Edits to a minibinder against Fnr

The target is the bacterial fumarate/nitrate reduction transcriptional regulator Fnr.

Target sequence: AIHCQDCSISQLCIPFTLNESELDQLDQIIERKKPIQKGQELFKAGDELRSLYAIRSGTIKSYTITEQGDEQITAFHLAGDLVGFDAITGDQHPSFAQALETSMVCEIPYEILGDLSGKMPKLRQQIMRLMSNEIKGDQEMILLLSKKNAEERLAAFLYNLSTRFS

Starting binder sequence: DLRRQIRAIIENAARLIPPDDEEDSRRIRRMAARLAKNSRGNLFDLLRDLRRARSESSSPAEADAAAVEVVRRYAQ

Predicted starting complex, target first:
């Protein structure tokens, strides 16, 4: 049988701040998932908020559908990202998440994560940091879209991407 | 594989960046496709050259122009 530590939250950004006991508590609530294949959706707009999703490997795009029916990508998610934060406000996913390649994710039940973060200050702090990083990324995208022509946008996007790969 | 991840992102980058008009749309799609088609190693060199171009620029306008030139060079 696959051990929780092999497919657990310890392989994400969150573990850097948690002790062994805290990691064990999180590993107990994590629901392991089969690989998500290219083109499969992790969730769709309108889906009820049940879980947040931790990316272990692969690449996930987040997008919304404009009033004109066009897809607007809002983010690319890689290993270490936690996906689904935008559903918390309304208890429902406002966006889509789709795999661009075979990806491995861990499903973390939101209600239980909420309970644990109330008892584990380091977990709460890490979740807040991850949310803050997503807000910062969104703000960078707003500047890119508001100040640059299409070629400058592509170049700026690729530059920002370079900071994610080291 | 990291190279596979970068290529997958680049293949989708045109949909992240809405064009100003249809001519821009075709140009950006061609650029993204050529960047994604370029061989292994070139993608890492592209990212490195973008970082260098920005670090060597003295103004935001100069940085944007330098970055565009790097992208155009790799998309030929």
């Amino acid at each position: 049988a696959i051990h929780c530590q092999d497919c657990s939250i310890s392989q994400l950004c969150i573990p850097f701040t948690l002790n062994e006991s805290e990691l064990d508590q999180l590993d107990q609530i994590i629901e392991r998932k089969k690989p998500i294949q290219k083109g499969q959706e992790l969730f769709k707009a309108g889906d009820e908020l049940r879980s947040l999703y931790a990316i272990r490997s692969g690449t996930i795009k987040s997008y919304t559908i404009t009033e004109q029916g066009d897809e607007q990508i809002t983010a690319f998610h890689l290993a270490g990202d936690l996906v689904g934060f935008d559903a918390i406000t309304g208890d429902q996913h406002p966006s889509f998440a789709q795999a661009l390649e075979t990806s491995m994710v861990c499903e973390i039940p939101y209600e239980i994560l909420g309970d644990l973060s109330g008892k584990m200050p380091k977990l709460r702090q890490q979740i807040m940091r991850l949310m803050s990083n997503e807000i910062k990324g969104d703000q960078e995208m707003i500047l890119l879209l508001s100040k640059k022509n299409a070629e400058e946008r592509l170049a700026a996007f690729l530059y920002n991407l370079s900071t994610r790969f080291s | 594989d990291l190279r596979r991840q970068i290529r997958a992102i680049i293949e989708n980058a045109a949909r992240l960046i809405p064009p100003d008009d249809e001519e821009d749309s075709r140009r950006i799609r061609r650029m993204a496709a050529r960047l994604a088609k370029n061989s292994r190693g070139n993608l890492f060199d592209l990212l490195r050259d973008l970082r260098r171009a920005r670090s060597e620029s003295s103004s935001p306008a100069e940085a944007d122009a330098a970055a565009v030139e790097v992208v155009r060079r790799y998309a030929q």

All structures and effects on binding described here are computed from a model's assessment of the interface, and none is measured.

The first variant changes binder Ile10 to Phe in helix 1 and Asp64 to Tyr in helix 4, and is predicted to impair binding strongly. In the starting design, Ile10 rests on target Leu158, while Asp64 forms a salt bridge with target Lys148 beside Glu152. Two aromatic rings could crowd these sites, and Tyr cannot supply the negative charge. The variant cannot be placed reliably on the target, however, so its contacts are unknown.

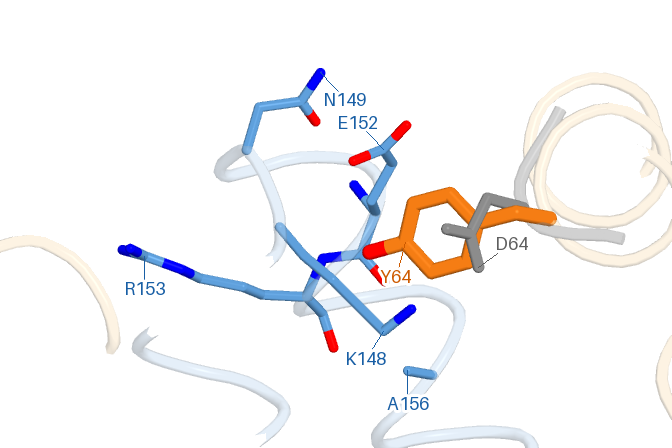
Asp64 to Tyr, overlaid on the earlier pose, with the old side chain gray, the new one orange, and target residues including Lys148 and Glu152 blue. In every panel, a dashed line is a polar contact in that particular model; a bond that most other predictions lack is treated as absent in the text.

Ile9 to Val in helix 1, with Asp24 to Tyr in helix 2, is computed to be unfavorable relative to the starting design. Ile9 spans target Thr59, Phe76, Phe157 and Leu161, whereas the shorter Val retains only Phe76 and Leu161. Tyr24 sits more closely against target Ala150, but binder Leu16 loses its backbone hydrogen bond to target Gln72. Poorer filling of the hydrophobic patch plausibly contributes.

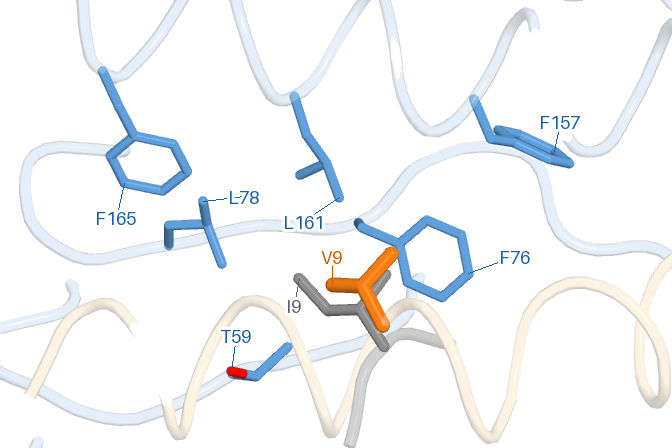
Ile9 to Val among target Thr59, Phe76, Phe157 and Leu161.

Combining Ile9 to Thr with Ala13 to Trp, one helical turn away, is predicted to be neutral. Thr9 gives up target Thr59 and Phe76. Trp13 keeps the contact of Ala with target Phe157 and adds Phe76, Arg153 and Leu154. The large ring may compensate for the smaller, more polar residue at position 9. The starting design remains the running best.

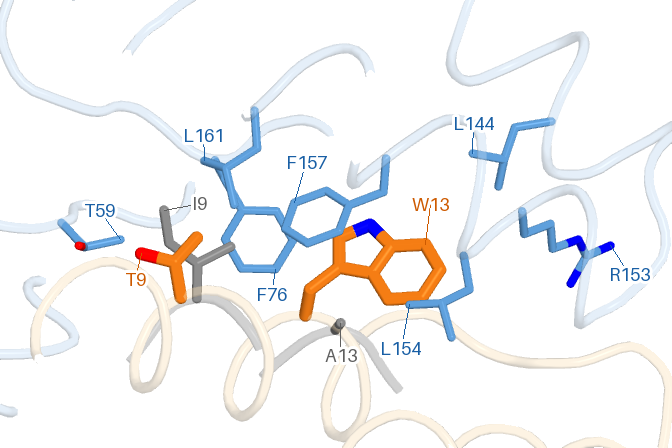
Ile9 to Thr and Ala13 to Trp near target Phe76, Leu154, Phe157 and Leu161.

Leu2 to Arg in helix 1 and Leu47 to Phe in helix 3 are together predicted to improve binding. Position 2 lies against target Phe165 before and after. Leu47 meets only target Ser162, while Phe47 also reaches Leu161 and Phe165, and binder Ile9 gains contact with Phe165 too. Broader nonpolar packing is a likely explanation, although neither edit is tested alone. Both are carried forward.

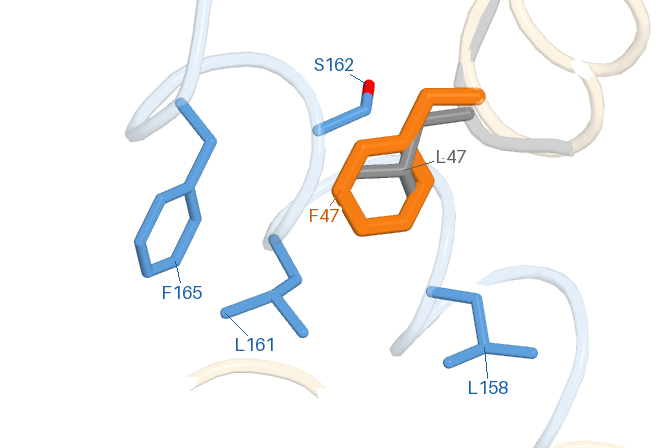
Leu47 to Phe beside target Leu158, Leu161, Ser162 and Phe165.

For Leu16 to Asn at the end of helix 1 and Ile17 to Leu in the following loop, the predicted effect is positive. Position 16 keeps target Ile73 and exchanges Phe157 for Glu71, while position 17 shifts from target Arg153 to Phe157. This arrangement may suit the surface because a polar side chain faces the acid and a leucine still covers the aromatic ring. Both edits enter the running best.

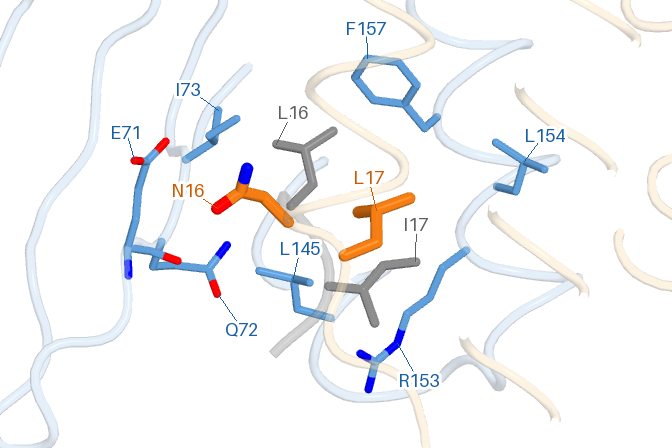
Leu16 to Asn and Ile17 to Leu with target Glu71, Ile73, Arg153 and Phe157.

Leu17 to Ala, paired with Asp64 to Phe, is predicted to be strongly deleterious. Ala17 falls short of target Phe157, and neighboring binder Pro18 loses its backbone hydrogen bond to target Arg153. Phe64 lies against target Lys148, Glu152 and Ala156 but cannot form the salt bridge that Asp makes. The loss of a hydrophobic loop anchor and the loss of a charge pair could each contribute.

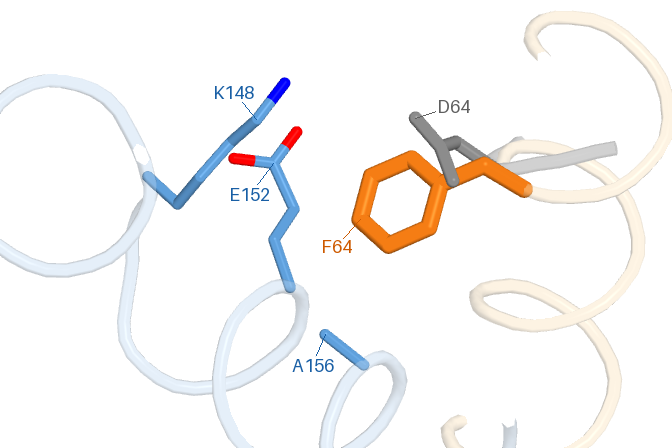
Asp64 to Phe near target Lys148, Glu152 and Ala156, with the old binder overlaid on the new pose.

A variant carrying Ile10 to Val and Ala13 to Arg is predicted to impair binding. Val10 only grazes target Leu158, on which Ile rests. Arg13 preserves the contacts of Ala with target Phe76 and Phe157 and adds a hydrogen bond to the backbone of Ile73. That bond may not offset looser packing at position 10 and the cost of placing a charge among nonpolar residues.

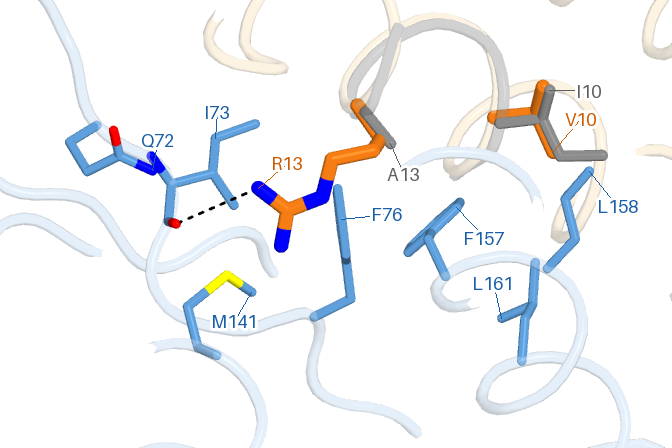
Ala13 to Arg and Ile10 to Val with target Ile73, Phe76, Phe157 and Leu158.

With Ala13 to Pro and Asp24 to Glu, the predicted effect is negative. The longer Glu24 reaches target Ala150, but Pro13 no longer holds target Phe76 or Phe157, and binder Phe47 loses target Phe165. Proline lacks the amide hydrogen needed for regular helical bonding, so it may distort helix 1 and shift the surrounding interface.

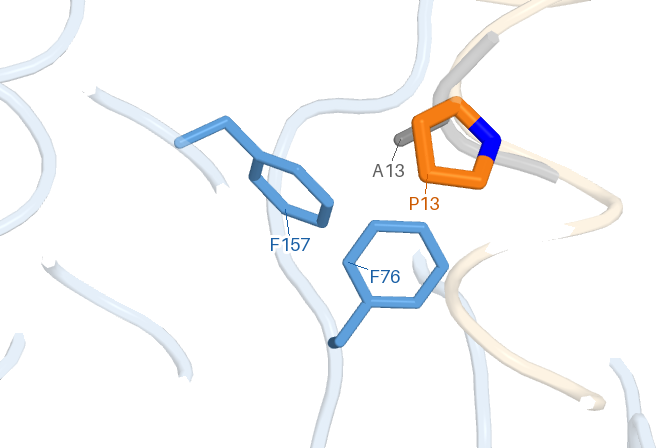
Ala13 to Pro opposite target Phe76 and Phe157.

In helix 4, Val71 to Lys with Arg72 to Lys is computed to be highly unfavorable. Position 72 retains its salt bridge with target Glu151. Val71 contacts target Ala155 and Leu158, and Lys71 adds Glu151 and Leu154 to these. Despite the wider contact, partly burying a charged amine against this largely nonpolar stretch of helix is probably costly.

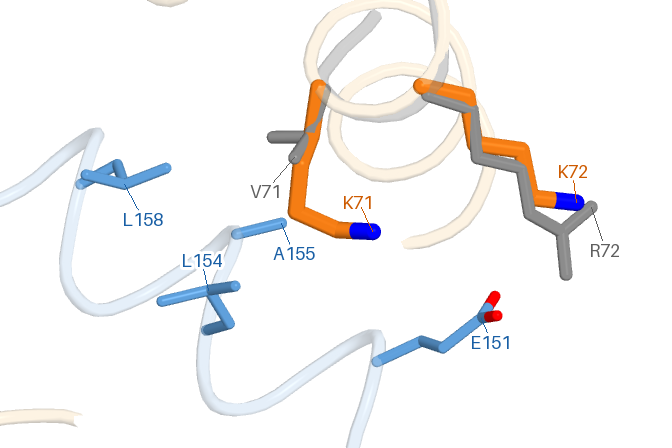
Val71 to Lys and Arg72 to Lys along target Glu151, Leu154, Ala155 and Leu158.

Arg4 to His in helix 1, together with Val71 to Asp, is predicted to be deleterious. His4 loses the salt bridge with target Glu101. Asp71 forms a hydrogen bond to the backbone of target Ala155 but leaves Leu158. Taken with the lysine variant, this suggests that position 71 is poorly suited to either charge, though each variant has a second edit.

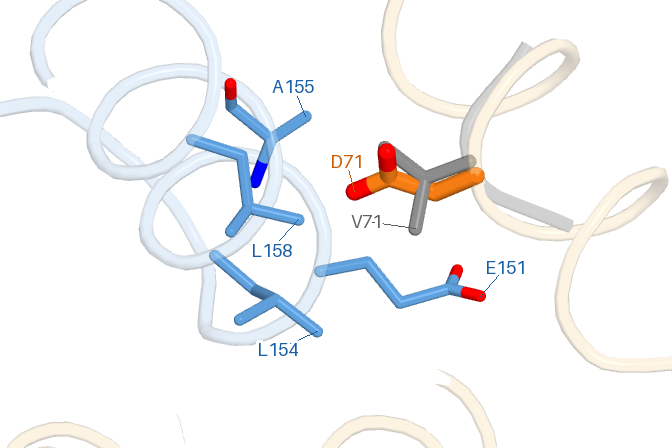
Val71 to Asp beside target Leu154, Ala155 and Leu158.

Changing Asn16 to Ala and, in helix 3, Arg54 to Gln is computed to be favorable. Ala16 stays on target Ile73, releases Glu71 and forms a backbone hydrogen bond to Gln72. Binder Asn12 and Arg15 gain packing against target Ile73 and Glu71, respectively, so the small side chain may let the helix end settle closer. Gln54, like Arg, contacts target Tyr159, and its share of the effect is unresolved. The running best takes both edits.

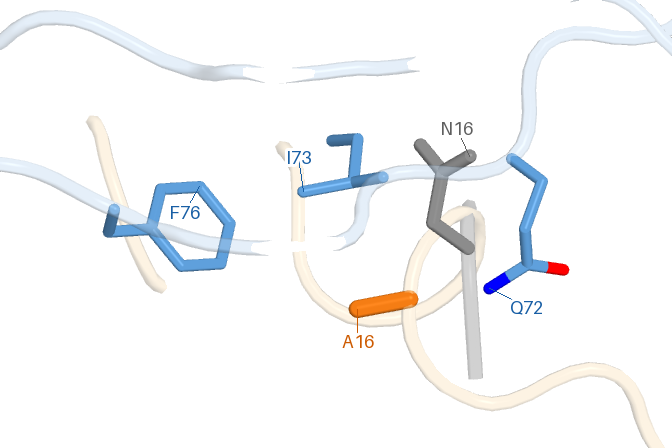
Asn16 to Ala near target Gln72, Ile73 and Phe76, with the old binder overlaid on the new pose.

Leu17 to Arg and Phe47 to Met are jointly predicted to impair binding severely. In the running best, Leu17 lies against target Arg153, Leu154 and Phe157, whereas Arg17 merely brushes Asp70, Glu71 and Gln72. Met47 keeps target Ser162 and Phe165 but trades Leu161 for Leu158. Binder Ile9 also loses target Phe157 and Phe165, suggesting a wider loosening of the hydrophobic interface.

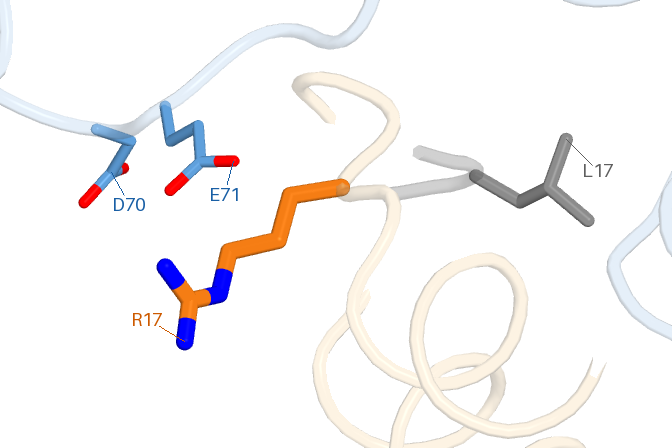
Leu17 to Arg with target Asp70 and Glu71, the old binder overlaid on the new pose.

Arg15 to Lys in helix 1, with Pro19 to Arg in the loop, leaves predicted binding essentially unchanged. Lys15 reproduces the contacts of Arg, including the salt bridge with target Glu71 and the backbone hydrogen bonds to Gln72 and Ile73. Arg19 gains a hydrogen bond to the backbone of target Lys148 but brings its charge close to Arg153, and these effects may cancel. Neither edit is retained.

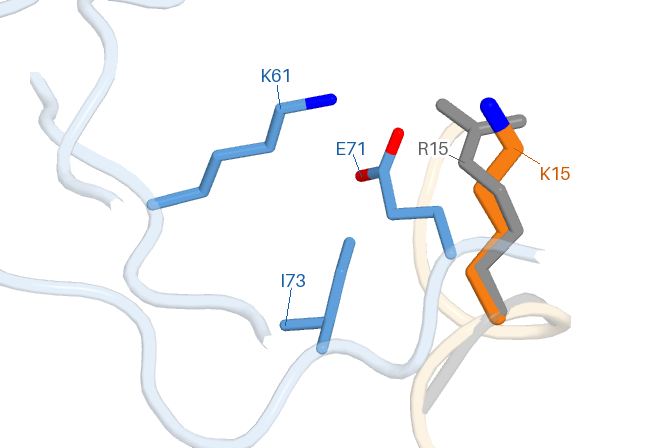
Arg15 to Lys beside target Lys61, Glu71 and Ile73.

For Ala16 to Leu with Pro19 to Gln, the predicted effect is negative. Leu16 contacts target Glu71 and Ile73 but lacks the backbone hydrogen bond to Gln72, and binder Asn12 and Arg15 lose the packing they gained alongside Ala16. Gln19, like Pro, makes only marginal contact with target Arg153. The pattern is consistent with a preference for a small residue at position 16.

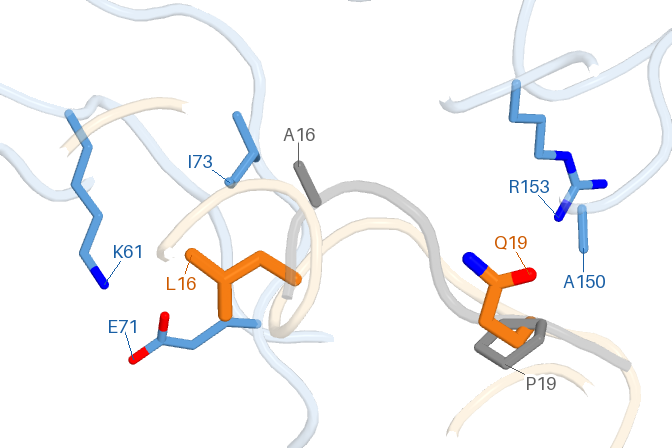
Ala16 to Leu and Pro19 to Gln near target Glu71, Ile73 and Arg153, with the old binder overlaid on the new pose.

The helix 1 edits Ile6 to Met and Ala16 to Ile are computed to be strongly unfavorable. Position 6 remains on target Phe165. Ile16 keeps the contacts of Ala and extends to target Phe76, Met141 and Phe157, while binder Leu17 loses Phe157. The branched side chain may displace its neighbor from the ring, although the contacts do not fully explain so large an effect.

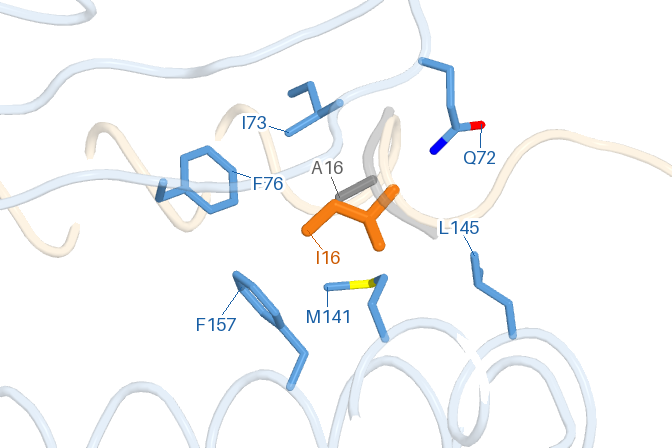
Ala16 to Ile among target Ile73, Phe76, Met141 and Phe157.

Leu17 to Ile, combined with Ile28 to Glu in helix 2, is predicted to be highly deleterious. Ile17 touches the same target residues as Leu, namely Arg153, Leu154 and Phe157. Ile28 rests on target Ala150, whereas Glu28 only skims Ala150 and Leu154. A carboxylate may be poorly accommodated in this nonpolar setting, but a cost from the altered branching at position 17 cannot be excluded.

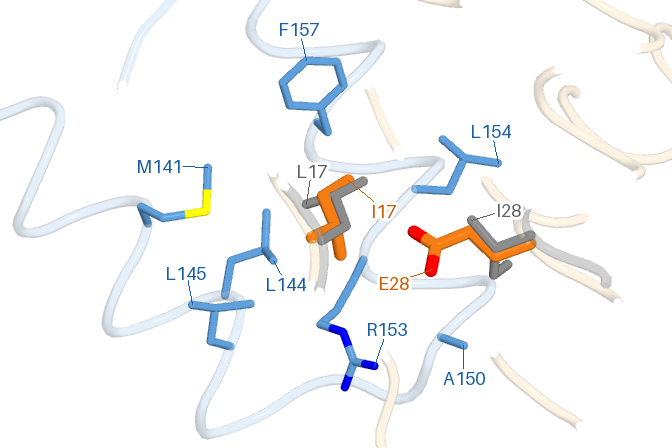
Leu17 to Ile and Ile28 to Glu with target Ala150, Arg153, Leu154 and Phe157.

When Ile10 to Lys accompanies Leu46 to Lys in helix 3, the predicted effect is strongly negative. Ile10 packs against target Leu158 and Leu46 lies at its edge, but neither lysine maintains contact with the target. Binder Ile9 also loses target Phe157, and binder Phe47 loses target Leu161. The new charges may disturb both the interface and the packing between the binder's own helices.

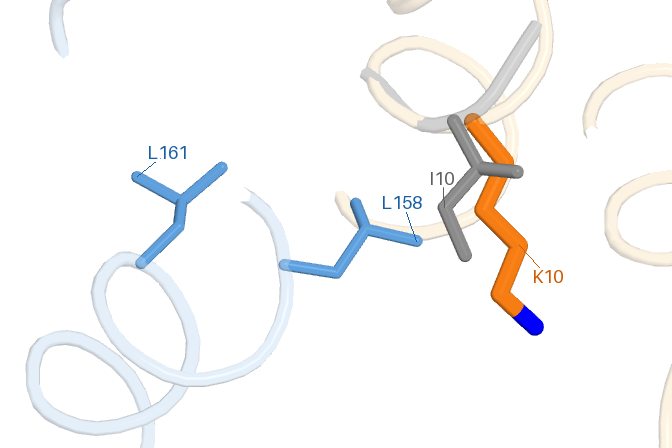
Ile10 to Lys opposite target Leu158 and Leu161.

Within helix 3, Leu50 to Val and Arg51 to Tyr are predicted to impair binding. Leu50 spans target Leu158 and Tyr159, while Val reaches only Tyr159. Position 51 contacts target Tyr159 with either side chain, so the ring brings no new partner. Reduced coverage of target Leu158 is a plausible cause, though the loss of the arginine may also matter.

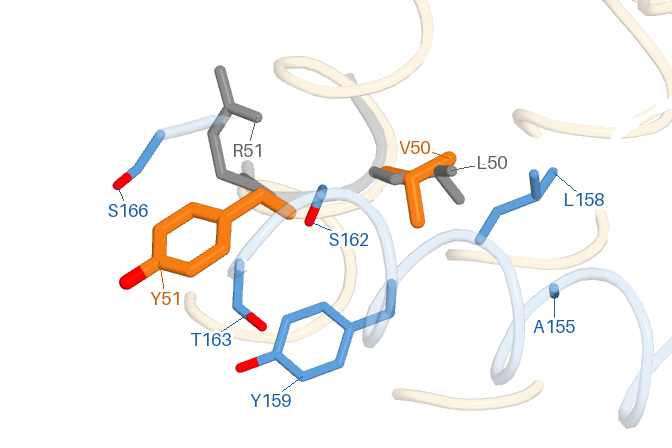
Leu50 to Val and Arg51 to Tyr beside target Leu158, Tyr159 and Ser162.

The overall best design comes from the variant that introduces Asn16 to Ala and Arg54 to Gln. Its net edits from the start are Leu2 to Arg, Leu16 to Ala, Ile17 to Leu, Leu47 to Phe and Arg54 to Gln, which together are predicted to improve binding greatly, and its interface is modelled with confidence.

Final binder sequence: DRRRQIRAIIENAARALPPDDEEDSRRIRRMAARLAKNSRGNLFDLFRDLRRAQSESSSPAEADAAAVEVVRRYAQ

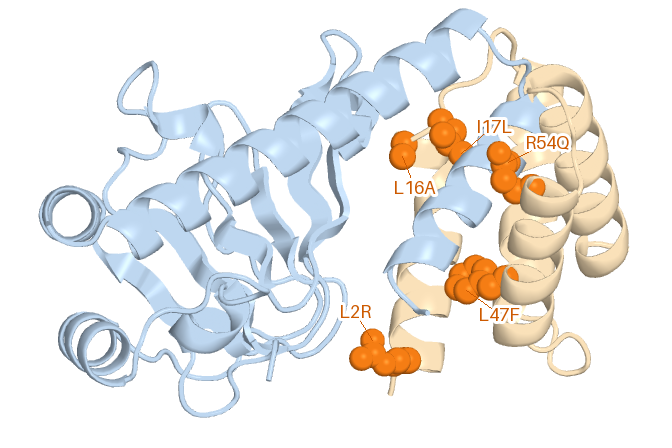
The final complex, with the target pale blue, the binder pale orange and the side chains that differ from the start as orange spheres.

The predictions favor a binder that covers target Phe76 and the helical face bearing Leu154, Phe157, Leu158, Leu161 and Phe165 with well-fitted nonpolar side chains. In this binder those are Ile9, Ile10, Leu17, Phe47, Leu50 and Val71, with Ile28 on nearby target Ala150. A small residue is favored at position 16, where the binder backbone bonds to the target strand at Gln72. Position 13 accepts Ala, or Trp when paired with Thr9. Around this core, the best design keeps complementary charges, with binder Arg15, Asp20, Asp64 and Arg72 facing target Glu71, Arg153, Lys148 and Glu151, respectively, and Lys appears to serve at position 15 as well.

Because every variant carries two edits, preferences at single positions remain inferences. With that limit, the predictions disfavor charges at binder positions 10, 13, 17, 28, 46 and 71, uncompensated shortening at 9, 10, 17 and 50, bulky residues at 16, proline within helix 1, and an aromatic ring in place of Asp64. Added contacts alone are a poor guide to predicted binding, particularly when they bury a charge or displace a well-placed neighbor.